The target is a CheY-like receiver domain-containing protein from Sphingomonadales: MHVLIIEDEPLIAMSIQDALEDAGATSFHIVENEADAVMSARDHRPGFITSDVQLKQGTGPAAVRTIRHELGEIPVIFVTATPERCIPCDPPGSVLAKPFANDDLGRAFREALAA

The starting design is a 72-residue minibinder: SRLPREDMEIYRRILRRVKERAVAEEVPDIPELYRALAREVAREDGVSPERFEEHAEDVADFVRELARVARR

Computed backbone of the complex, before any changes:
């Protein structure tokens, strides 16, 4: 499964990739801004997206809206320091707080795929 | 304070090893653990370790939070 990771902090992006590799994902692209997220998805449609909410350039929610509009529904986990601001999430997605343990992200990933 | 993108896979390998150790046991000096593992991984890839070692303090702060959450 190809995962798009929308995250502009490298340590967090690497930790997301590690946790998802352990959970069974096999292909990744890390992008740091909204425009690159949309371009990456067009180039290789992801089966899953993890996304920060705030980015230095653009936002994760805006990228997800554009990607879903163009490519159809894709499961999303929003990874955020302020998970309470994603109640409800817009666009819809699961929420995981930063910081996170690898097992918590792996579980959230498997749950999101089963839904 | 940003990690170079072209070295991300090397940083990821170092970070993975540091996290695994810090989750498994109490590590009294995480910056030194990171620097030791950075030297080890850099040698495996035939590159200079110095640019990887300079991030030890930022990585230590990050790893401390992950270990705290993982042990809960």
């Amino acid at each position: 499964m190809h995962v798009l990771i929308i995250e502009d902090e490298p340590l967090i992006a690497m930790s997301i990739q590690d946790a998802l590799e352990d959970a069974g994902a096999t292909s990744f692209h890390i992008v740091e801004n909204e425009a690159d997220a949309v371009m990456s998805a067009r180039d290789h449609r992801p089966g899953f997206i993890t996304s920060d909410v705030q980015l230095k350039q653009g936002t994760g929610p805006a990228a997800v809206r554009t990607i879903r509009h163009e490519l159809g529904e894709i499961p999303v986990i929003f990874v955020t320091a302020t998970p309470e601001r994603c109640i409800p999430c817009d666009p819809p997605g699961s929420v995981l707080a930063k910081p996170f343990a690898n097992d918590d992200l792996g579980r959230a990933f498997r749950e999101a795929l089963a839904a | 304070s940003r990690l170079p993108r072209e070295d991300m896979e090397i940083y990821r390998r170092i970070l993975r090893r540091v996290k695994e150790r810090a989750v498994a046991e109490e590590v009294p000096d995480i910056p030194e653990l990171y620097r030791a593992l950075a030297r080890e991984v850099a040698r495996e890839d035939g590159v200079s370790p110095e640019r990887f070692e300079e991030h030890a303090e930022d990585v230590a702060d990050f790893v401390r939070e992950l270990a705290r959450v993982a042990r809960r």

The site on the target combines a nonpolar patch (Leu11, Ile12, Met14), the polar Ser15 and Gln17, and an acidic stretch (Asp18, Glu21, Asp22), all in helical structure. Alongside runs a loop of Pro99, Phe100 and Ala101, followed by helical Asn102 and Asp104. The binder meets this surface mainly through its helices 1 and 3.

All structures and binding effects here are inferred by computation, not observed in experiments. Each mutant is made from, and compared with, the best design so far, called the parent. Substitutions always refer to the binder.

## Mutant 1: M8L+V69F

M8L+V69F is predicted to bind more weakly than the starting design. In the parent, Met8 on helix 1 rests against target Met14, and Val69 on helix 3 against target Pro99 and Phe100. Both replacements are still nonpolar, so shape may be the problem, but the mutant cannot be placed reliably enough to tell.

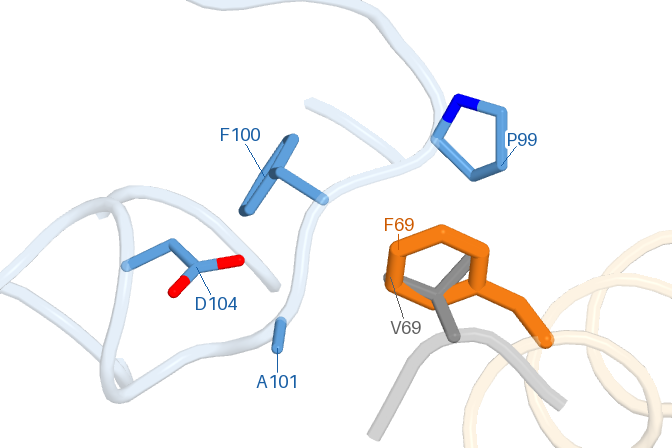
V69F beside target Pro99, Phe100 and Ala101, with the old side chain in gray, the new one in orange and target residues in blue. Throughout, dashed lines are the polar contacts of just the one model drawn; the discussion ignores those that don't recur across predictions.

## Mutant 2: K19H+F62L

K19H+F62L is far inferior by the score, and its binding mode is uncertain. The parent's Lys19, on helix 1, hydrogen-bonds to target Ser15 and forms a salt bridge with Asp18. Its Phe62, on helix 3, covers target Leu11, Ile12 and Ser15. Mostly neutral histidine probably gives up the charge pairing, while leucine offers less surface.

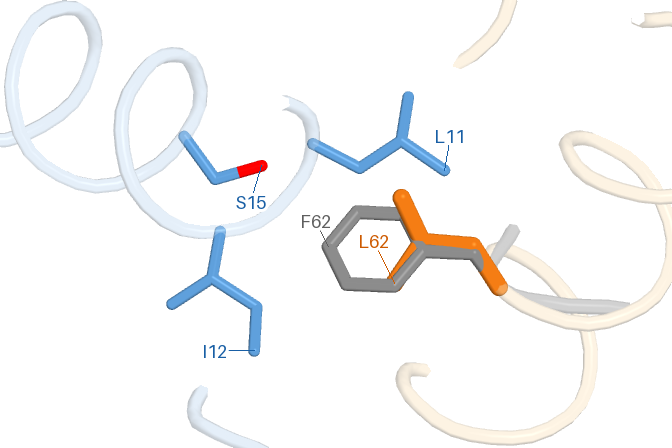
F62L, overlaid on the parent's pose, near target Leu11, Ile12 and Ser15.

## Mutant 3: R2S+R5E+R12Q+F62A

Predicted binding is much weaker with R2S+R5E+R12Q+F62A. Binder Arg12, on helix 1, lies along target Met14 and Gln17 and forms salt bridges with Asp18 and Glu21. Glutamine lacks that charge, and alanine strips the ring from binder position 62. These losses may outweigh any relief from removing binder Arg2 near the like-charged target Lys56, though no dependable complex emerges.

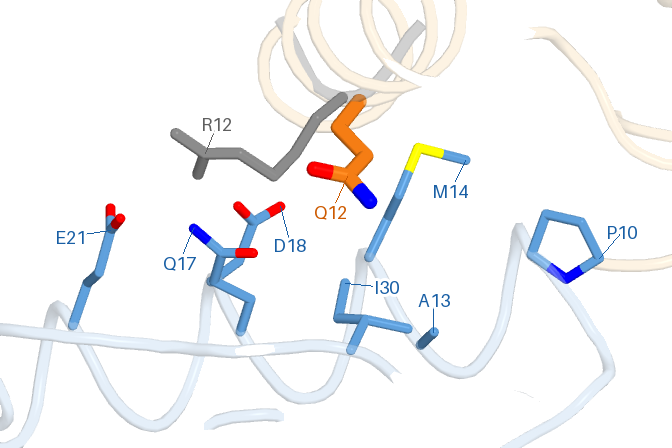
R12Q, overlaid on the parent's pose, near target Met14, Gln17, Asp18 and Glu21.

## Mutant 4: V69K+A70M

By the score, V69K+A70M is far inferior. Near the end of helix 3, charged lysine replaces the valine lying on target Pro99 and Phe100, and methionine enlarges an alanine that only grazes target Ala101. Either could fit this nonpolar loop poorly, but the new contacts are unresolved.

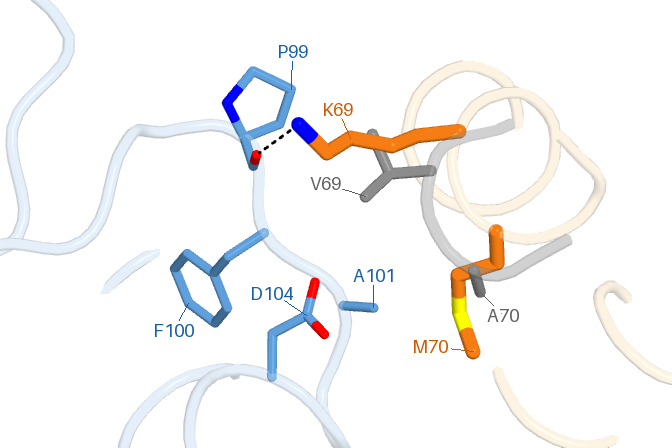
V69K+A70M beside target Pro99, Phe100, Ala101 and Asp104.

## Mutant 5: R2Q+F62M+L66Y+V69N

R2Q+F62M+L66Y+V69N is predicted to bind far more weakly, with no settled position on the target. Helix 3 loses both its aromatic Phe62 and its nonpolar Val69. Between them, Leu66, which only brushes target Ser15, Pro99 and Phe100, becomes a bulkier tyrosine. Lost packing and crowding are both plausible causes.

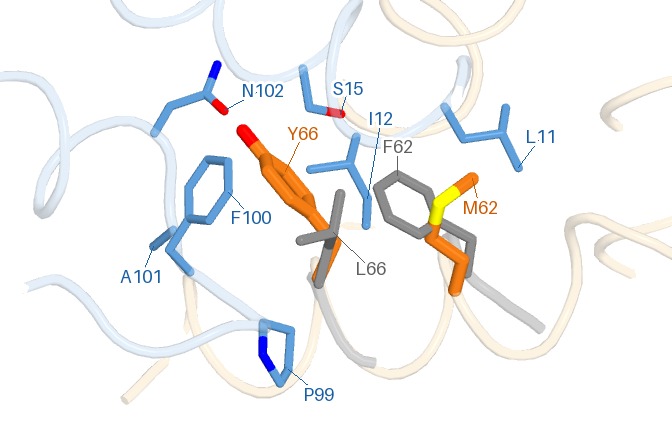
F62M+L66Y, overlaid on the parent's pose, near target Leu11, Ser15, Pro99 and Phe100.

## Mutant 6: R12K+V59N

R12K+V59N is far inferior by the score and yields no trustworthy complex. Lysine keeps the positive charge facing target Asp18 and Glu21, but lacks arginine's broad, forked head. On helix 3, polar asparagine replaces the valine touching target Leu11, so the lysine cannot be blamed alone.

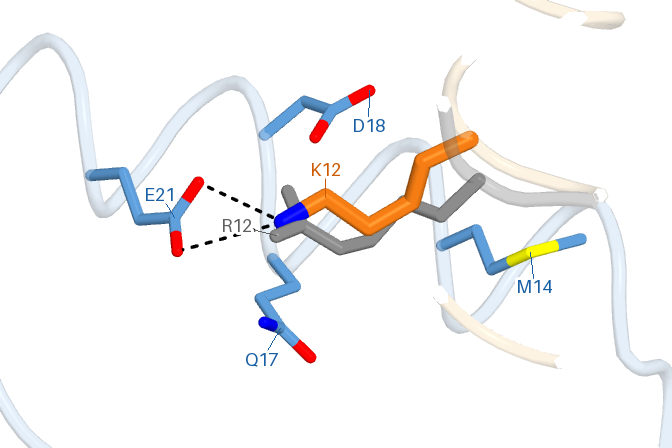
R12K beside target Met14, Gln17, Asp18 and Glu21.

## Mutant 7: R12A+R16K+F62L+E65L

Much weaker binding is predicted for R12A+R16K+F62L+E65L. Alanine cannot make binder Arg12's salt bridges, and lysine may imitate poorly those from binder Arg16 to target Asp18 and Asp22. Helix 3 also loses Phe62, along with the Glu65 that leans on target Pro99. With the mutant's placement uncertain, these effects remain conjecture.

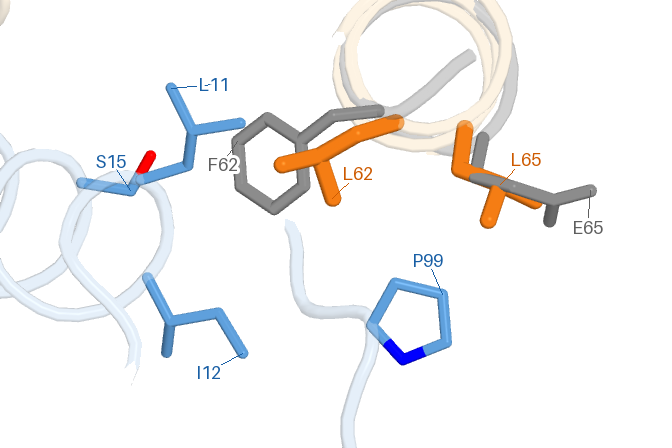
F62L+E65L, overlaid on the parent's pose, near target Leu11, Ile12, Ser15 and Pro99.

## Mutant 8: L3K+F62T

L3K+F62T is far inferior by the score. The parent's Leu3, in the opening loop, touches target Pro10. Making it charged while shrinking Phe62 to a small polar threonine probably weakens nonpolar packing in both places, although the model gives no firm arrangement.

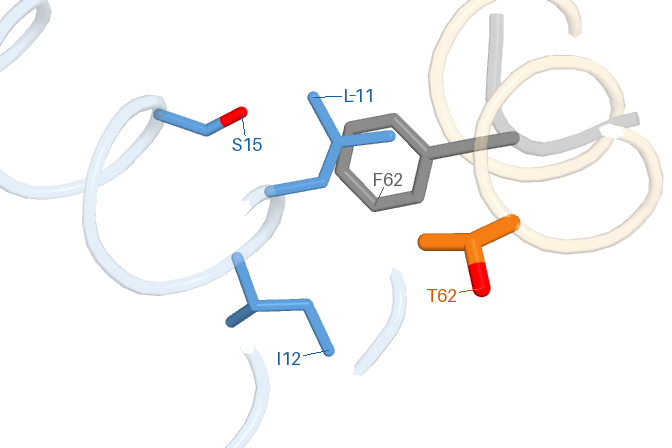
F62T beside target Leu11, Ile12 and Ser15.

## Mutant 9: R12L+R16K

R12L+R16K is predicted to bind more weakly. Both arginines facing the target's acidic stretch are replaced. Leucine might still lie against target Met14, and lysine retains a charge, but the pair presumably complements the acids less well. The new contacts cannot be assigned.

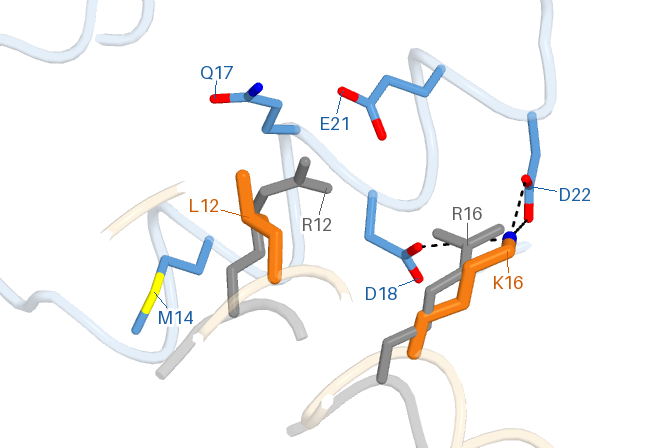
R12L+R16K beside target Met14, Asp18, Glu21 and Asp22.

## Mutant 10: R12H+F62L+R68Y+A70G

By the score, R12H+F62L+R68Y+A70G is far inferior, with no clear binding mode. The binder again gives up Arg12 and Phe62. Its Arg68 and Ala70 only skim target Pro99 and Ala101, respectively, though flexible glycine could also loosen the end of helix 3.

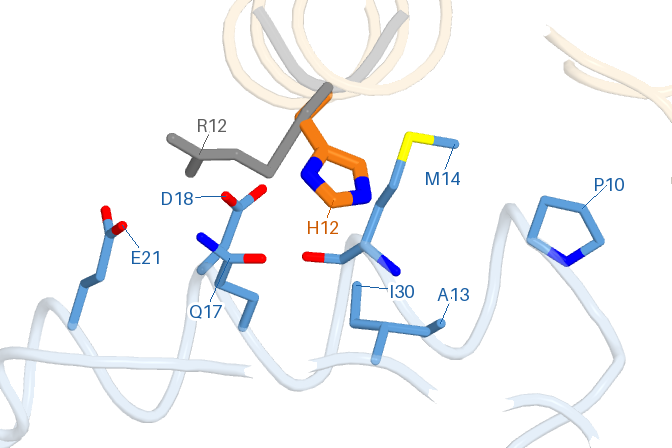
R12H, overlaid on the parent's pose, near target Met14, Gln17, Asp18 and Glu21.

## Mutant 11: R5K+R16F

R5K+R16F is predicted to bind far more weakly and cannot be positioned with confidence. Binder Arg5 has no lasting contact with the target, which makes R16F the likelier cause: an uncharged ring cannot replace salt bridges to target Asp18 and Asp22.

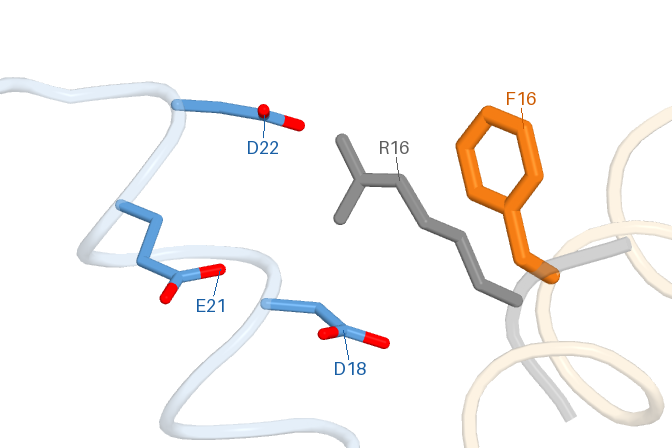
R16F beside target Asp18, Glu21 and Asp22.

## Mutant 12: R12E+R68L

R12E+R68L is far inferior by the score, so the starting design remains the parent. Glutamate reverses the charge facing target Asp18 and Glu21. Repulsion seems a likelier explanation than losing binder Arg68's glancing contact with target Pro99, though there is no reliable structure to check.

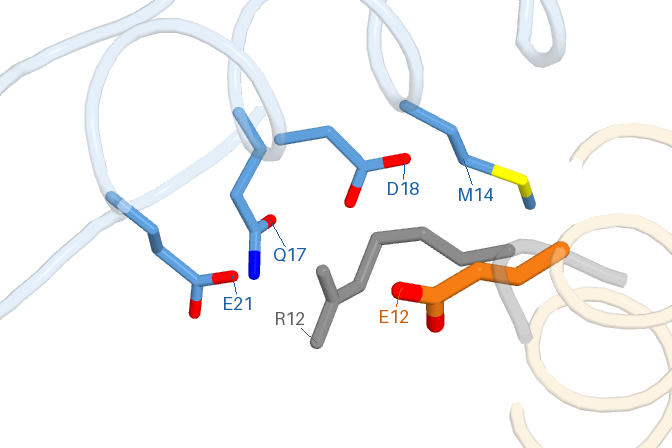
R12E beside target Met14, Gln17, Asp18 and Glu21.

## Mutant 13: Y11L+V23I+D58P+L66Q

Y11L+V23I+D58P+L66Q is predicted to bind far more tightly and becomes the parent, carrying all four substitutions forward. Where binder Leu66 made only marginal contact, Gln66 hydrogen-bonds to the backbone of target Phe100. Even a loop of nonpolar residues can expose polar backbone groups for an amide to pair with.

Binder Leu11 sits on target Met14 as the tyrosine did. Binder Ile23 makes no steady contact, and Pro58, like the aspartate before it, only grazes target Leu11. The binder also loses Leu3's contact with target Pro10 and Lys19's salt bridge to target Asp18. The new hydrogen bond is the most visible explanation for the gain, but no substitution is tested alone.

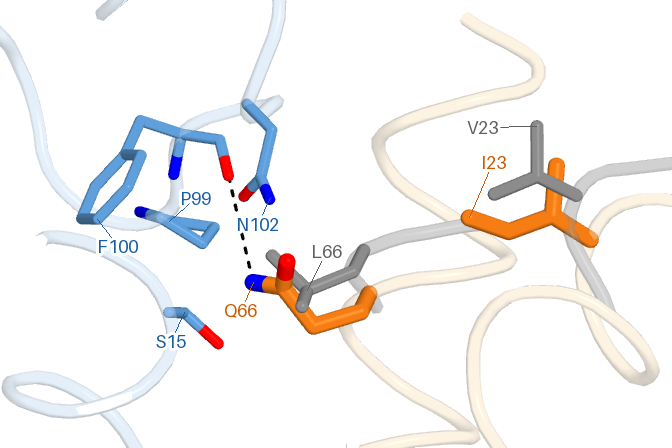
L66Q+V23I, shown with target Ser15, Pro99, Phe100 and Asn102.

## Mutant 14: S1Q+F62H

S1Q+F62H is inferior to the new parent by the score. Binder His62 keeps phenylalanine's packing against target Leu11 and Ile12 and adds a hydrogen bond to Ser15, while binder position 1 stays unengaged. However, binder Lys19 loses the hydrogen bond it makes to target Asn102 in the parent. That loss, or the smaller nonpolar surface, may outweigh the new bond.

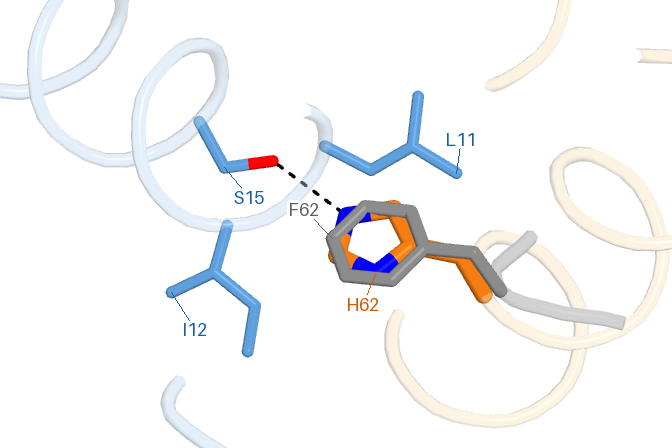
F62H beside target Leu11, Ile12 and Ser15.

## Mutant 15: L15F+P58E+V59M+E65Q

Predicted binding is far weaker for L15F+P58E+V59M+E65Q. On helix 1, binder Leu15 nestles against target Leu11 and Met14, whereas phenylalanine meets the polar Ser15 instead. Binder Glu58 and Met59 both contact target Leu11, binder Gln65 stays on target Pro99, and binder Gln66 gains a hydrogen bond to target Ser15. These contacts may fail to make up for leucine's fit to the nonpolar patch, and removing the proline could also matter.

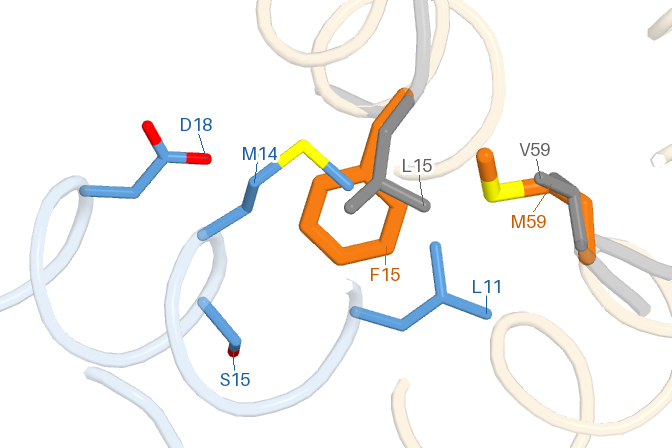
L15F+V59M beside target Leu11, Met14, Ser15 and Asp18.

## Mutant 16: L11E+R72M

L11E+R72M is far inferior by the score, and its placement is unresolved. Binder Leu11 lies on target Met14, a nonpolar neighbor that offers a carboxylate little in return for shedding water. This probably matters more than changing the binder's terminal Arg72, which hardly reaches target Pro99.

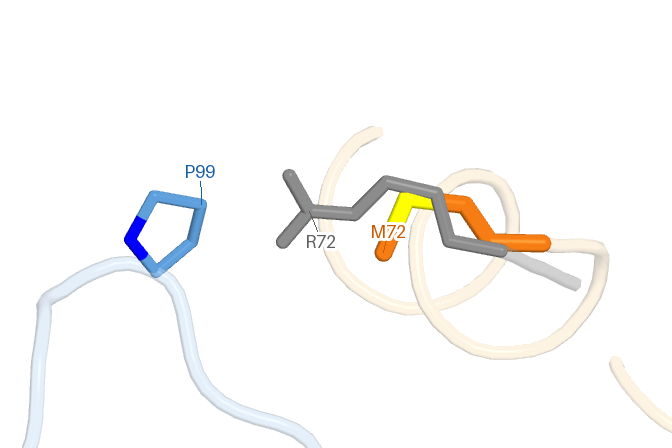
R72M, overlaid on the parent's pose, near target Pro99.

## Mutant 17: R2M+R16W+K19I+Q66N

R2M+R16W+K19I+Q66N is predicted to bind much more weakly, without a well-defined complex. In this parent, Arg2 pairs with target Glu32, Arg16 pairs with target Asp18 and Asp22, and Lys19 hydrogen-bonds to target Ser15 and Asn102. Hydrophobic replacements are unlikely to sustain that network, and the shorter asparagine may not reach the backbone of target Phe100.

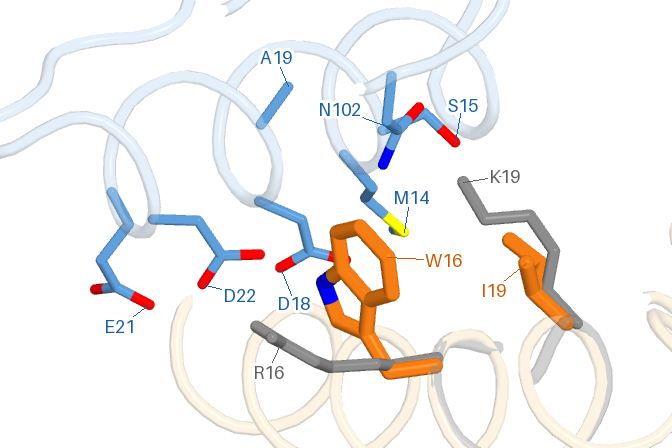
R16W+K19I, overlaid on the parent's pose, near target Ser15, Asp18, Asp22 and Asn102.

## Mutant 18: K19R+F62H

K19R+F62H is superior by the score, and both substitutions pass into the parent. Binder Arg19 keeps the hydrogen bond to target Ser15, restores the salt bridge to Asp18 and rests against Asn102. Binder His62 again covers target Leu11 and Ile12 while bonding to Ser15. Binder Gln66 gains a hydrogen bond to target Asn102, although Val69 loses its contact with target Ala101.

F62H is thus unfavorable with S1Q but favorable with K19R. Arginine may supply the gain itself or cooperate with histidine around target Ser15; without K19R alone, the question stays open.

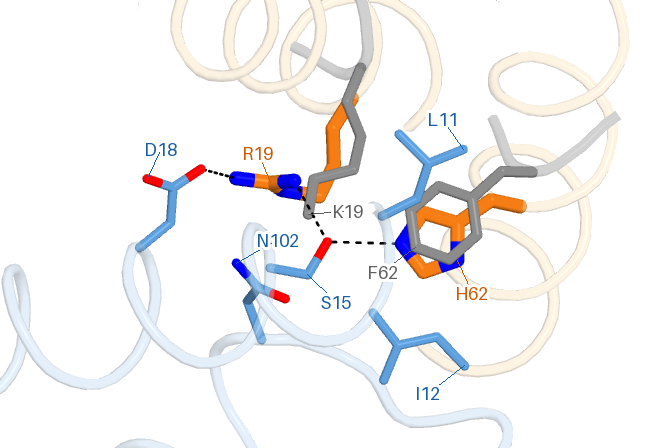
K19R+F62H beside target Leu11, Ile12, Ser15, Asp18 and Asn102.

## Mutant 19: P4G+R19K+P58E+H62F

P4G+R19K+P58E+H62F is predicted to bind far more weakly. With binder positions 19 and 62 reverted, the former's salt bridge to target Asp18 and the latter's hydrogen bond to target Ser15 disappear, as does Gln66's bond to target Asn102. Added packing, by binder Leu15 and Glu58 on target Leu11 and by Val69 on target Ala101, apparently does not compensate. Removing the binder's prolines may also alter its backbone, even though position 4 does not engage the target.

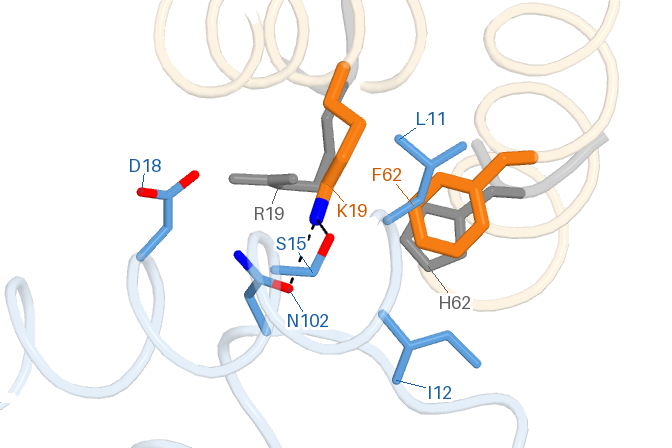
R19K+H62F beside target Leu11, Ile12, Ser15, Asp18 and Asn102.

## The final design

The best design is mutant 18, which carries Y11L+K19R+V23I+D58P+F62H+L66Q. It has a confidently modelled interface and is predicted to bind far more tightly than the start.

Its sequence is: SRLPREDMEILRRILRRVRERAIAEEVPDIPELYRALAREVAREDGVSPERFEEHAEPVADHVREQARVARR

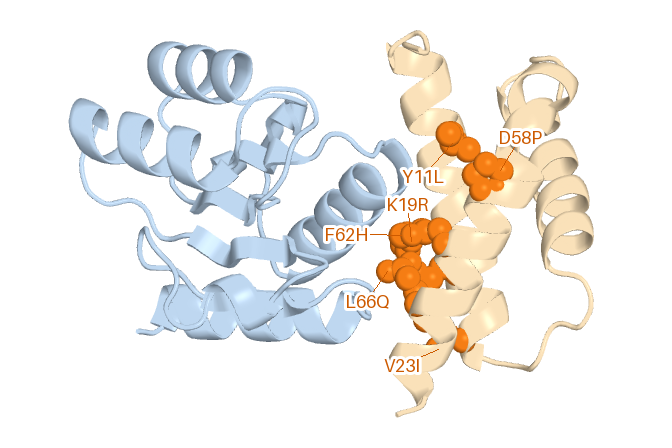
The final complex, with the target in pale blue, the binder in pale orange and side chains that differ from the start as orange spheres.

## What the target wants

On binder helix 1, the predictions favor arginines at positions 12, 16 and 19, whose long, positive side chains together reach target Asp18, Glu21 and Asp22. Beside them, the binder's nonpolar Met8, Leu11 and Leu15 gather around target Met14.

On helix 3, they favor compact valines at position 59, against target Leu11, and at 69, against target Pro99 and Phe100, with Glu65 also resting on that proline. Position 62 does best with a ring over target Leu11 and Ile12, histidine being favored in the company of binder Arg19. Glutamine at 66 links target Ser15, Asn102 and the Phe100 backbone.

The predictions disfavor removing or reversing the positive charges that face the acids, putting charged or polar side chains at binder positions 11, 59 or 69, enlarging 15 or 69 to phenylalanine, and dropping the ring at 62. Because every mutant combines substitutions, these preferences are inferences, best supported where a pattern recurs, as at positions 12, 16 and 62.